# A nanobody against an acidic face of ArsR

A surface that mixes glutamates with small nonpolar patches poses an awkward problem: a binder must cover the patches without stripping water from carboxylates it cannot satisfy. Such was the site here, on the DNA-binding transcriptional repressor ArsR from Spiribacter. All structures and binding outcomes below came from computation, not experiment.

Target sequence: MGAEASALAVTLRGAEFHRIISDEGRLKMLTSLHEAGELDAEELAAALALEITETRRSLGELTASGLLAERRERFRIHYRLADGLPAWVTIALGAARH

Starting nanobody: QVQLQESGGGLEQAGDSLRLSCAASGLTLSKHGMGWFRQAPGKEREFVAYIFSIGGGTYYTNSVKGRFTISRDNAKNTVYLQMNSLKPEDTAVYYCARKTRRRSFRDPEYYDYWGQGTQVTVSS

Predicted structure:
């Protein structure tokens, strides 16, 4: 009867993370949020010269993967790196800024 | 010993261009986002432009978009603000500042080092 399904809260594997960051746009979004702390989609799209629709789609994917957390404020969604990410994720993002 | 030093301010005519520089000594800028702010007499300090440490991403307040360009030269540990098509409402003391790794880059509260400022005056 040991430790059962409580590990189901684990959402991110190394292989999944590497697949996600293989896309340059998603990587830039993650490193920008790592630096700025919290941004909405319009700020991020403007800073990275990306289409707003594409940016929103990518942010949704990153949120669904467990890398981002959302904070809703009226008609805006603010994004930040999720709390509780493994240290190796944040170290990798810091290194990727090179 | 640790400081940011703005330079390049002066008196200009409307329509002119001016380039501000922000050089750091005793601290490194290359791993930090950098911002320019300005403060006109009797007004609060307002955000002007931001440049990310990685990827060259930039962001501008609406009133300067298309006229001002923020850039950086990490080898010289320096950030610049190119100001084209100057207007009298651009008159202010301009400050550069180094971003912390916290909330919005628009809020001066989240910057840890500030320059002393350089005056830009634009006459009509």

Numbering runs sequentially along each chain, without an antibody scheme. Each mutant was made from the template, the best design up to that point, and compared with it. Mutated residues are always the nanobody's, and their contact partners the target's.

## The starting CDR2 and CDR3 loops

The starting nanobody had no reliable docked pose, so its residues had no assignable contacts. The first mutant changed Phe52 to Leu in CDR2. It was predicted to bind worse and was dropped. It too lacked a dependable pose, leaving the loss unexplained.

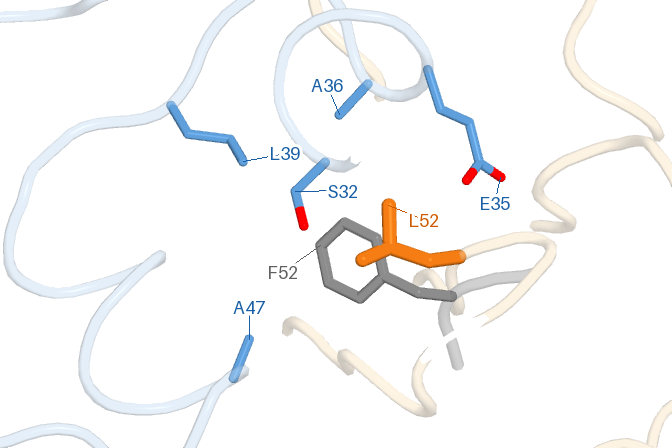
Phe52 to Leu near target Glu35, Ala36 and Leu39, with the old side chain gray, the new one orange and target residues blue. Only one of the repeated predictions is pictured each time, with dashes for its possible hydrogen bonds; a bond that most other predictions lack is treated as absent in the text.

Next came Tyr50 to Phe in CDR2, with Arg102 to Phe and Arg106 to Asn in CDR3. The starting template remained the better predicted binder. Again there was no trustworthy interface to interpret.

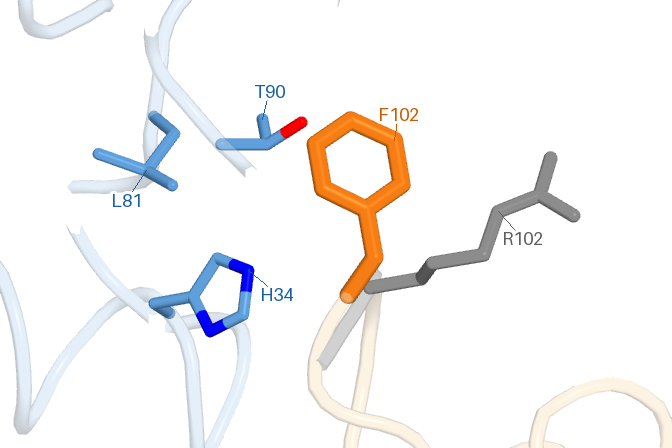
Arg102 to Phe near target His34, Leu81 and Thr90, with the old binder laid onto the new pose.

Phe105 to Ile altered another CDR3 position without known contacts. The computed effect was strongly beneficial, and this became the template. A defined pose emerged, with Ile105 packed against target Leu39 and Glu43. The compact, branched side chain probably fitted against the leucine and the glutamate's methylenes better than a broad ring could.

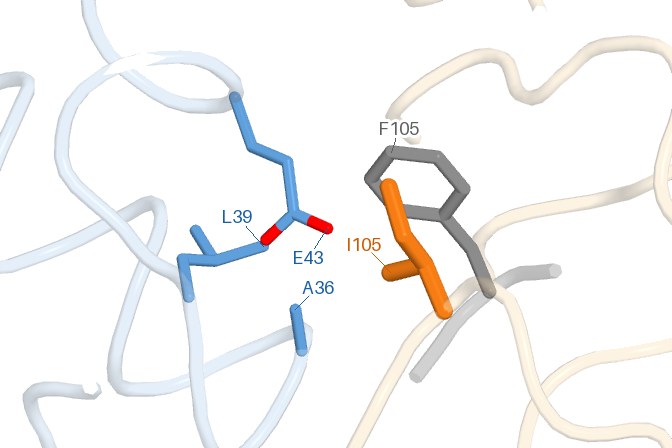
Phe105 to Ile beside target Ala36, Leu39 and Glu43.

## Around target Glu35 and Glu38

Gly33 to Ser, Arg101 to Asn and Arg103 to Gly were introduced together. Gly33, in CDR1, had hydrogen-bonded through its backbone to target Glu35. Arg101 lay near target Arg97, while Arg103 packed and formed a salt bridge with Glu38, close to Arg71. Predicted binding improved, and all three were carried forward.

Ser33 kept the bond and added packing on Glu35, Asn101 only grazed the target, and Gly103 bonded backbone to backbone with Glu38. The nanobody's Phe52 gained contact with Ala36, though its Tyr50 lost a bond to Glu35. Relief of repulsion between arginines plausibly outweighed the lost salt bridge.

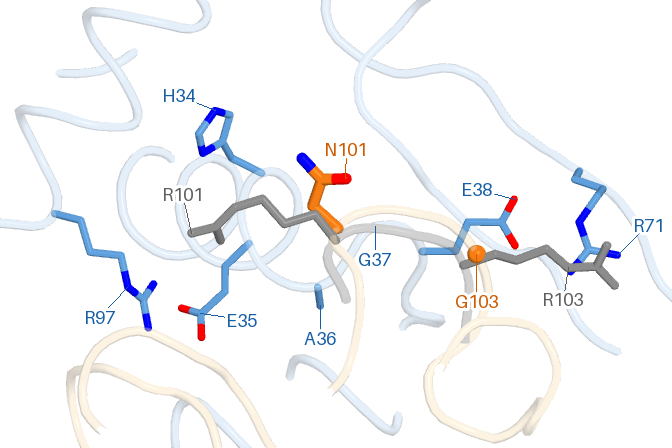
Arg103 to Gly and Arg101 to Asn near target Glu38, Arg71 and Arg97.

Phe52 to Ile, Ser53 to Leu and Thr58 to Leu all fell in CDR2. Phe52 had packed against target Ser32, Glu35, Ala36 and Ala47, Ser53 had bonded to Glu35 through backbone and side chain, and Thr58 had brushed Ala46 and Ala47. The combination sharply reduced predicted affinity. No convincing pose remained, perhaps because the ring's broad contact was gone.

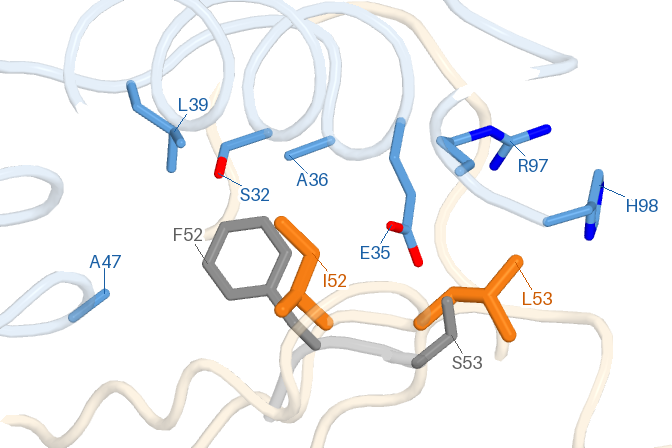
Phe52 to Ile and Ser53 to Leu near target Ser32, Glu35 and Ala36.

Phe52 to Leu, Ser53 to Thr and Gly103 to Ser changed that same ring and serine, plus the glycine bonded to target Glu38. The modelled grip loosened greatly. The pose became uncertain, and with both loops altered, the cause could not be localized.

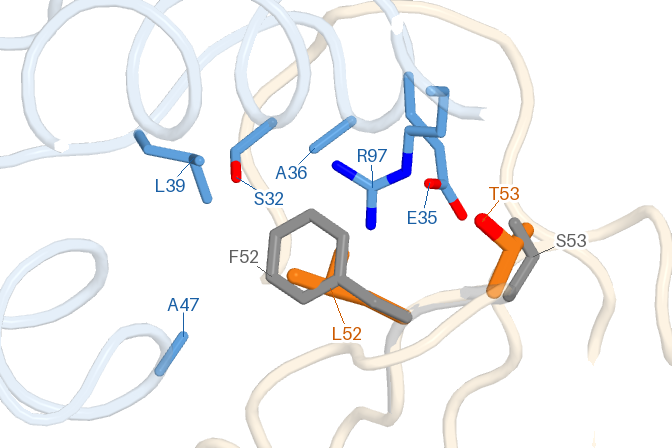
Phe52 to Leu and Ser53 to Thr near target Glu35 and Ala36, with the mutant laid onto the template's pose.

## The helical face around target Ala36 and Glu43

Ser33 to Thr, Phe52 to Ser and Arg106 to Lys involved the serine on target Glu35, the packed ring, and an arginine salt-bridged to Glu43 near Arg76. This mutant was predicted to bind far worse. Thr33 added a bond to Glu35 and Lys106 kept the bridge, but Ser52 scarcely reached Glu35. Lost aromatic packing seemed the likeliest cause.

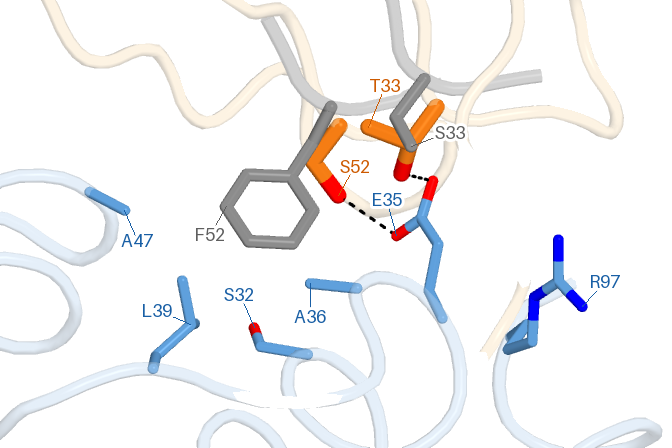
Phe52 to Ser and Ser33 to Thr near target Glu35, Ala36 and Ala47.

Phe52 to Leu and Arg106 to Lys were then combined with Tyr59 to Gly, at a residue that had packed on target Glu43 and Ala46. The template remained much the stronger predicted binder. Leu52 packed only on Leu39, Gly59 made no lasting contact, and the nanobody's Ser33, Ser53 and Ile105 each lost an interaction. The surviving salt bridge apparently could not compensate for the missing rings.

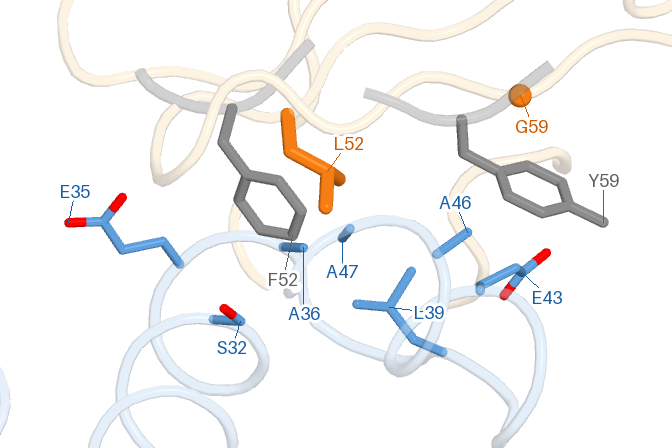
Phe52 to Leu and Tyr59 to Gly against target Leu39, Glu43 and Ala46.

## CDR3 and the neighboring CDR2 contacts

Gly103 to Arg, alone, restored the original residue at the backbone contact with target Glu38. The computed effect was detrimental. Arg103 kept that bond and regained its salt bridge, but pressed against target Arg71. An attractive charge pair evidently need not pay off when a like charge sits beside it.

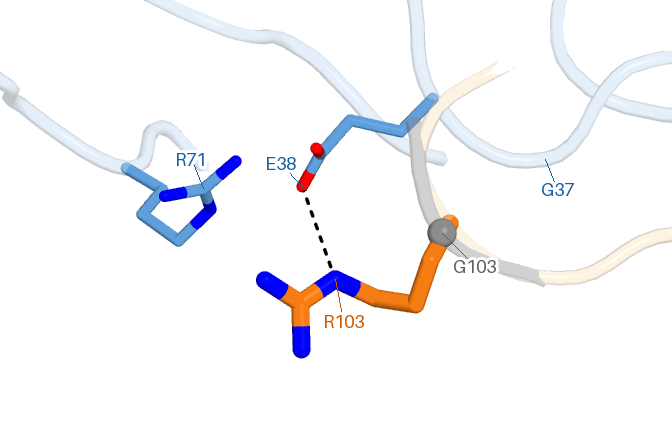
Gly103 to Arg beside target Glu38 and Arg71.

Tyr50 to Glu, Thr100 to Tyr and Arg102 to Phe replaced residues that only skimmed the target stretch from Glu35 to Gly37. Predicted binding weakened severely, with no reliable pose. Those faint contacts explained little, though added bulk or another carboxylate near this acidic surface could have interfered.

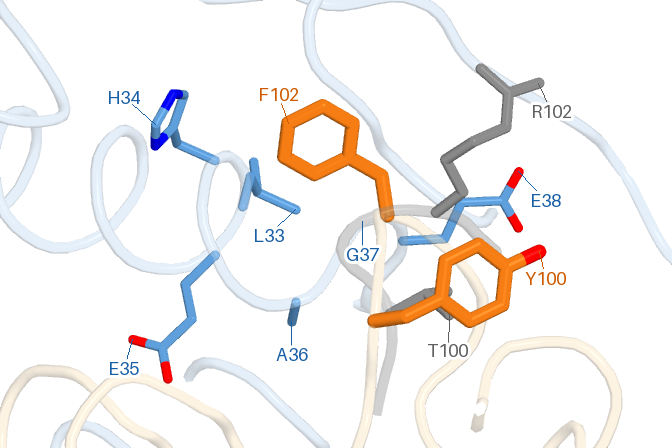
Arg102 to Phe and Thr100 to Tyr near target Glu35, Ala36 and Gly37, with the mutant laid onto the template's pose.

Ser53 to Lys, Ile54 to Leu and Ile105 to Leu came next. Ser53 had bonded to target Glu35, Ile54 had grazed Glu35 and Arg97, and Ile105 had packed on Leu39 and Glu43. The set reduced predicted affinity. Leu105 kept its partners and Leu54 packed on Arg97, but Lys53 brought a positive charge near that arginine, a possible penalty. The nanobody's Phe52 also lost its packing on Ala36.

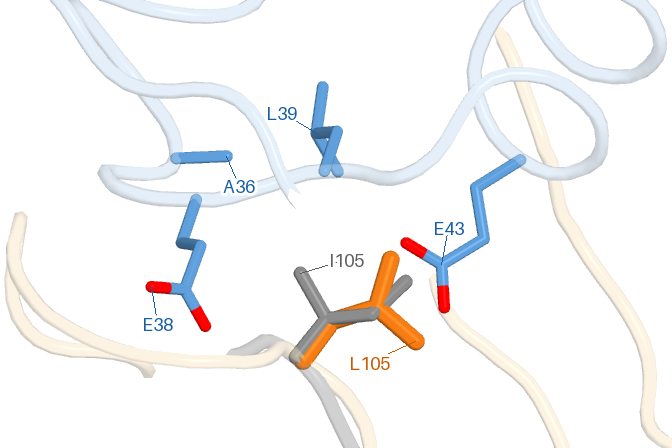
Ile105 to Leu beside target Leu39 and Glu43.

Arg102 to Thr, Gly103 to Arg and Ser104 to Leu spanned the glycine bonded to target Glu38 and its neighbors, which lightly touched Ala36 and Gly37 on one side, Glu38 and Arg71 on the other. The modelled grip slackened considerably. Thr102 stayed peripheral and Leu104 packed on Glu38 and His78, while Arg103 again bridged to Glu38 near Arg71. That repulsion probably contributed, but the contacts did not explain the size of the loss.

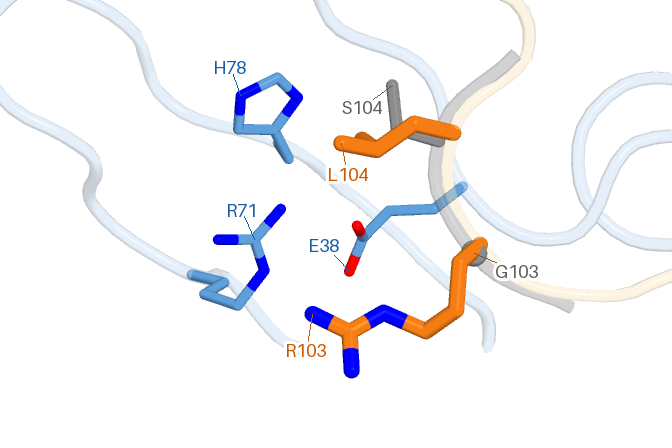
Gly103 to Arg and Ser104 to Leu near target Glu38, Arg71 and His78.

Ser53 to Pro, Asn101 to Asp and Ser104 to Asn changed the serine bonded to target Glu35 and residues with only glancing contacts, along His34 to Gly37 and at Glu38 and Arg71. The mutant was predicted to bind far worse and had no settled pose. Proline cannot donate a backbone hydrogen bond, and aspartate added charge near glutamates, so either might have been responsible.

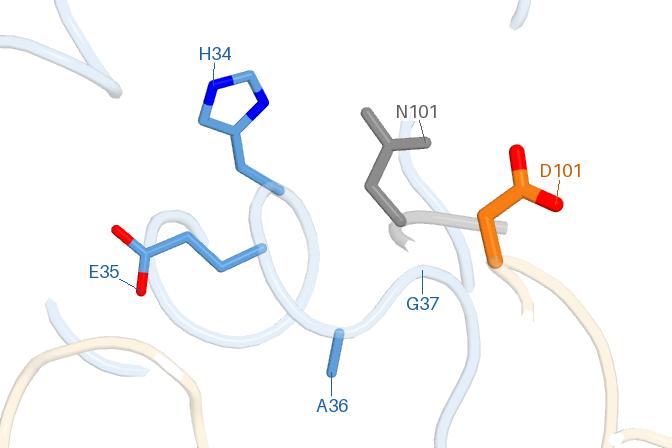
Asn101 to Asp near target His34, Glu35, Ala36 and Gly37.

## The edge at target Glu35 and Arg97

Ser53 to Ala removed just the hydroxyl that had bonded to target Glu35. The template was essentially matched in predicted binding and was retained. Ala53 kept the backbone bond, while the nanobody's Ser33 side chain and Ile54 backbone gained bonds to Glu35. The hydroxyl appeared dispensable because neighbors could take over.

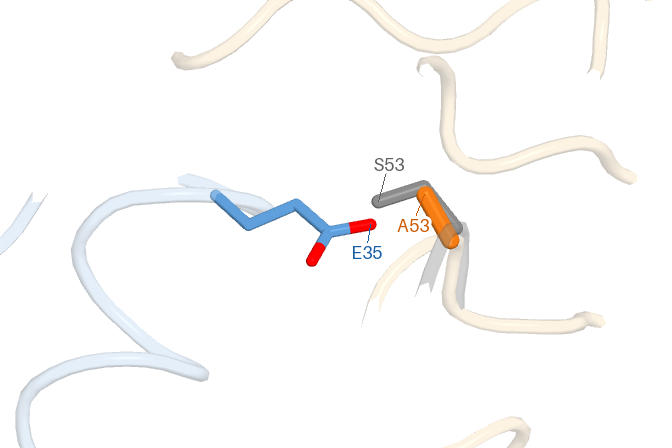
Ser53 to Ala beside target Glu35.

Ser33 to Asn, Phe52 to Asn and Tyr59 to Ile altered a contact with target Glu35 and both rings lying on the helical face. The computed effect was strongly detrimental. No credible pose was found, consistent with a need for aromatic packing, although Asn33 could also have contributed.

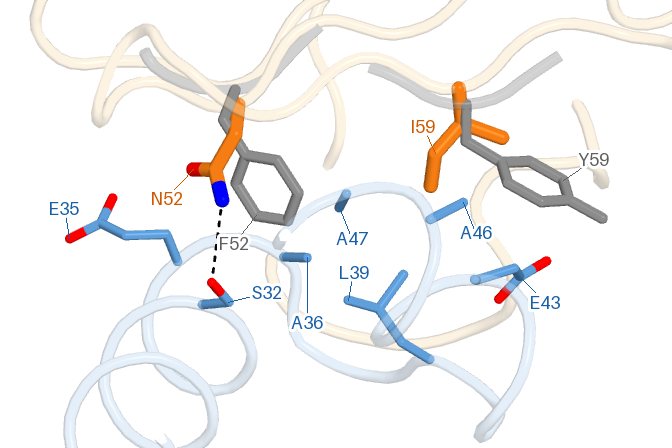
Phe52 to Asn and Tyr59 to Ile near target Ala36, Glu43 and Ala46.

Lys31 to Asn, Ser53 to Asp and Ile54 to Thr followed. Lys31 had no persistent contact, Ser53 bonded to target Glu35, and Ile54 only skirted Glu35 and Arg97. Predicted binding improved, making this the template. Asn31 bonded to His98 and, through a backbone interaction, to Arg97. Asp53 retained the backbone bond to Glu35, and Thr54 hydrogen-bonded to both Glu35 and Arg97 while packing on the latter. Small polar groups seemed well suited to this mixed-charge edge, though no mutation could be credited individually.

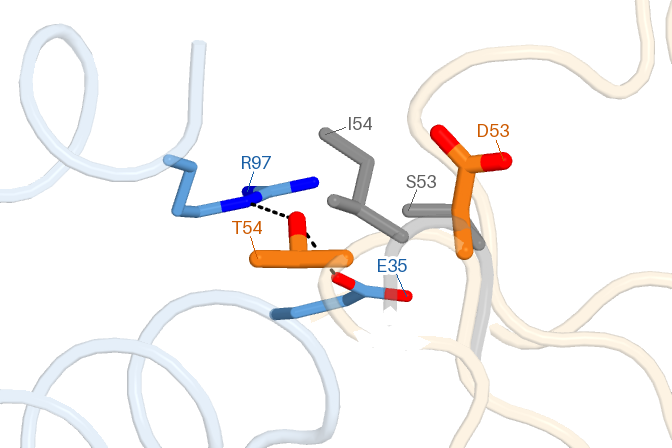
Ile54 to Thr and Ser53 to Asp beside target Glu35 and Arg97.

## CDR3 against target Glu38 and Leu39

His32 to Phe, Gly103 to Ser and Ile105 to Arg changed a marginal contact with target Glu35, the backbone link to Glu38, and the packing on Leu39 and Glu43. Together they greatly reduced predicted affinity and left no dependable pose. A charged group on the leucine patch was one plausible cause.

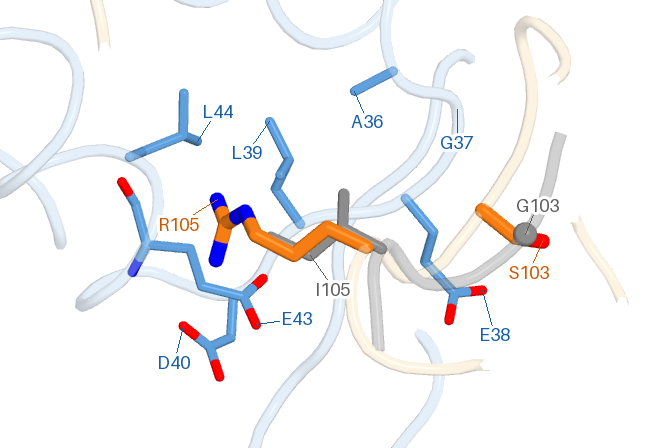
Ile105 to Arg and Gly103 to Ser near target Glu38, Leu39 and Glu43, with the mutant laid onto the template's pose.

Gly103 to Ser was also made alone, at the backbone link to target Glu38. The modelled grip was much looser, and the pose again became uncertain. Since uncharged serine failed as well as arginine, repulsion could not be the whole story. The loop probably favored glycine's conformational freedom or its lack of bulk.

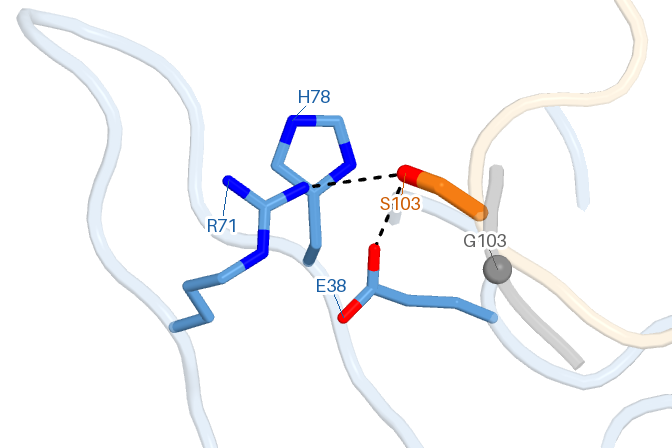
Gly103 to Ser near target Glu38, Arg71 and His78.

Ile105 to His replaced the side chain packed on target Leu39 and Glu43. This mutant was predicted to bind far worse and lacked a reliable pose. Histidine, like the original phenylalanine, presented a flat ring where an aliphatic shape seemed to fit.

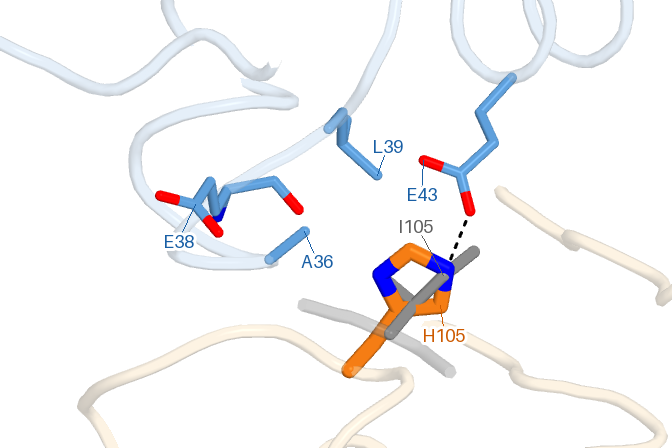
Ile105 to His beside target Leu39 and Glu43.

## The resulting interface

The best design carried Asn31, Ser33, Asp53, Thr54, Asn101, Gly103 and Ile105. It had a confidently modelled interface and was predicted to bind far better than the start.

Final sequence: QVQLQESGGGLEQAGDSLRLSCAASGLTLSNHSMGWFRQAPGKEREFVAYIFDTGGGTYYTNSVKGRFTISRDNAKNTVYLQMNSLKPEDTAVYYCARKTNRGSIRDPEYYDYWGQGTQVTVSS

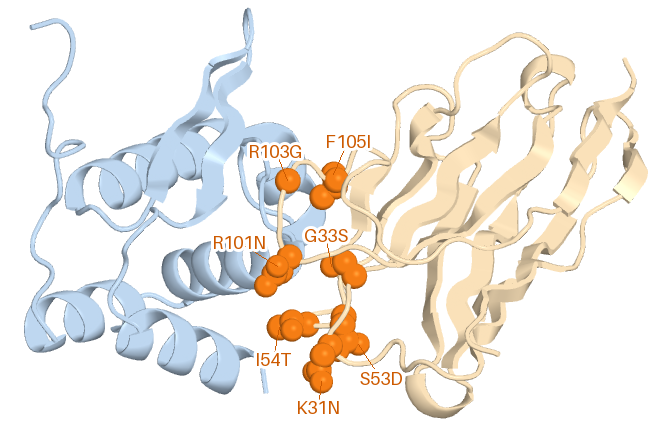
The whole final complex, with the target pale blue, the nanobody pale orange and side chains differing from the start as orange spheres.

The predictions favored a compact aliphatic residue at nanobody position 105, against target Leu39 and Glu43, and glycine at 103, bonded to the backbone of Glu38. They also favored keeping Phe52 over target Ala36 and Ala47, and Tyr59 on Glu43 and Ala46, although that evidence came mostly from combined mutations.

Around this core, the preferred design used small polar residues at nanobody positions 31, 33 and 54 to hydrogen-bond with target Glu35, Arg97 and His98, while position 53 contributed mainly its backbone. The nanobody's Arg106 paired with target Glu43, and its Lys99 bonded to the backbone of Ala36.

The models argued against rings at 105, side chains at 103, smaller replacements for Phe52 and Tyr59, and, more tentatively, positive charge beside target Arg71 or Arg97. Acidic as this surface was, close fit and well-placed hydrogen bonds appeared to serve it better than extra arginines.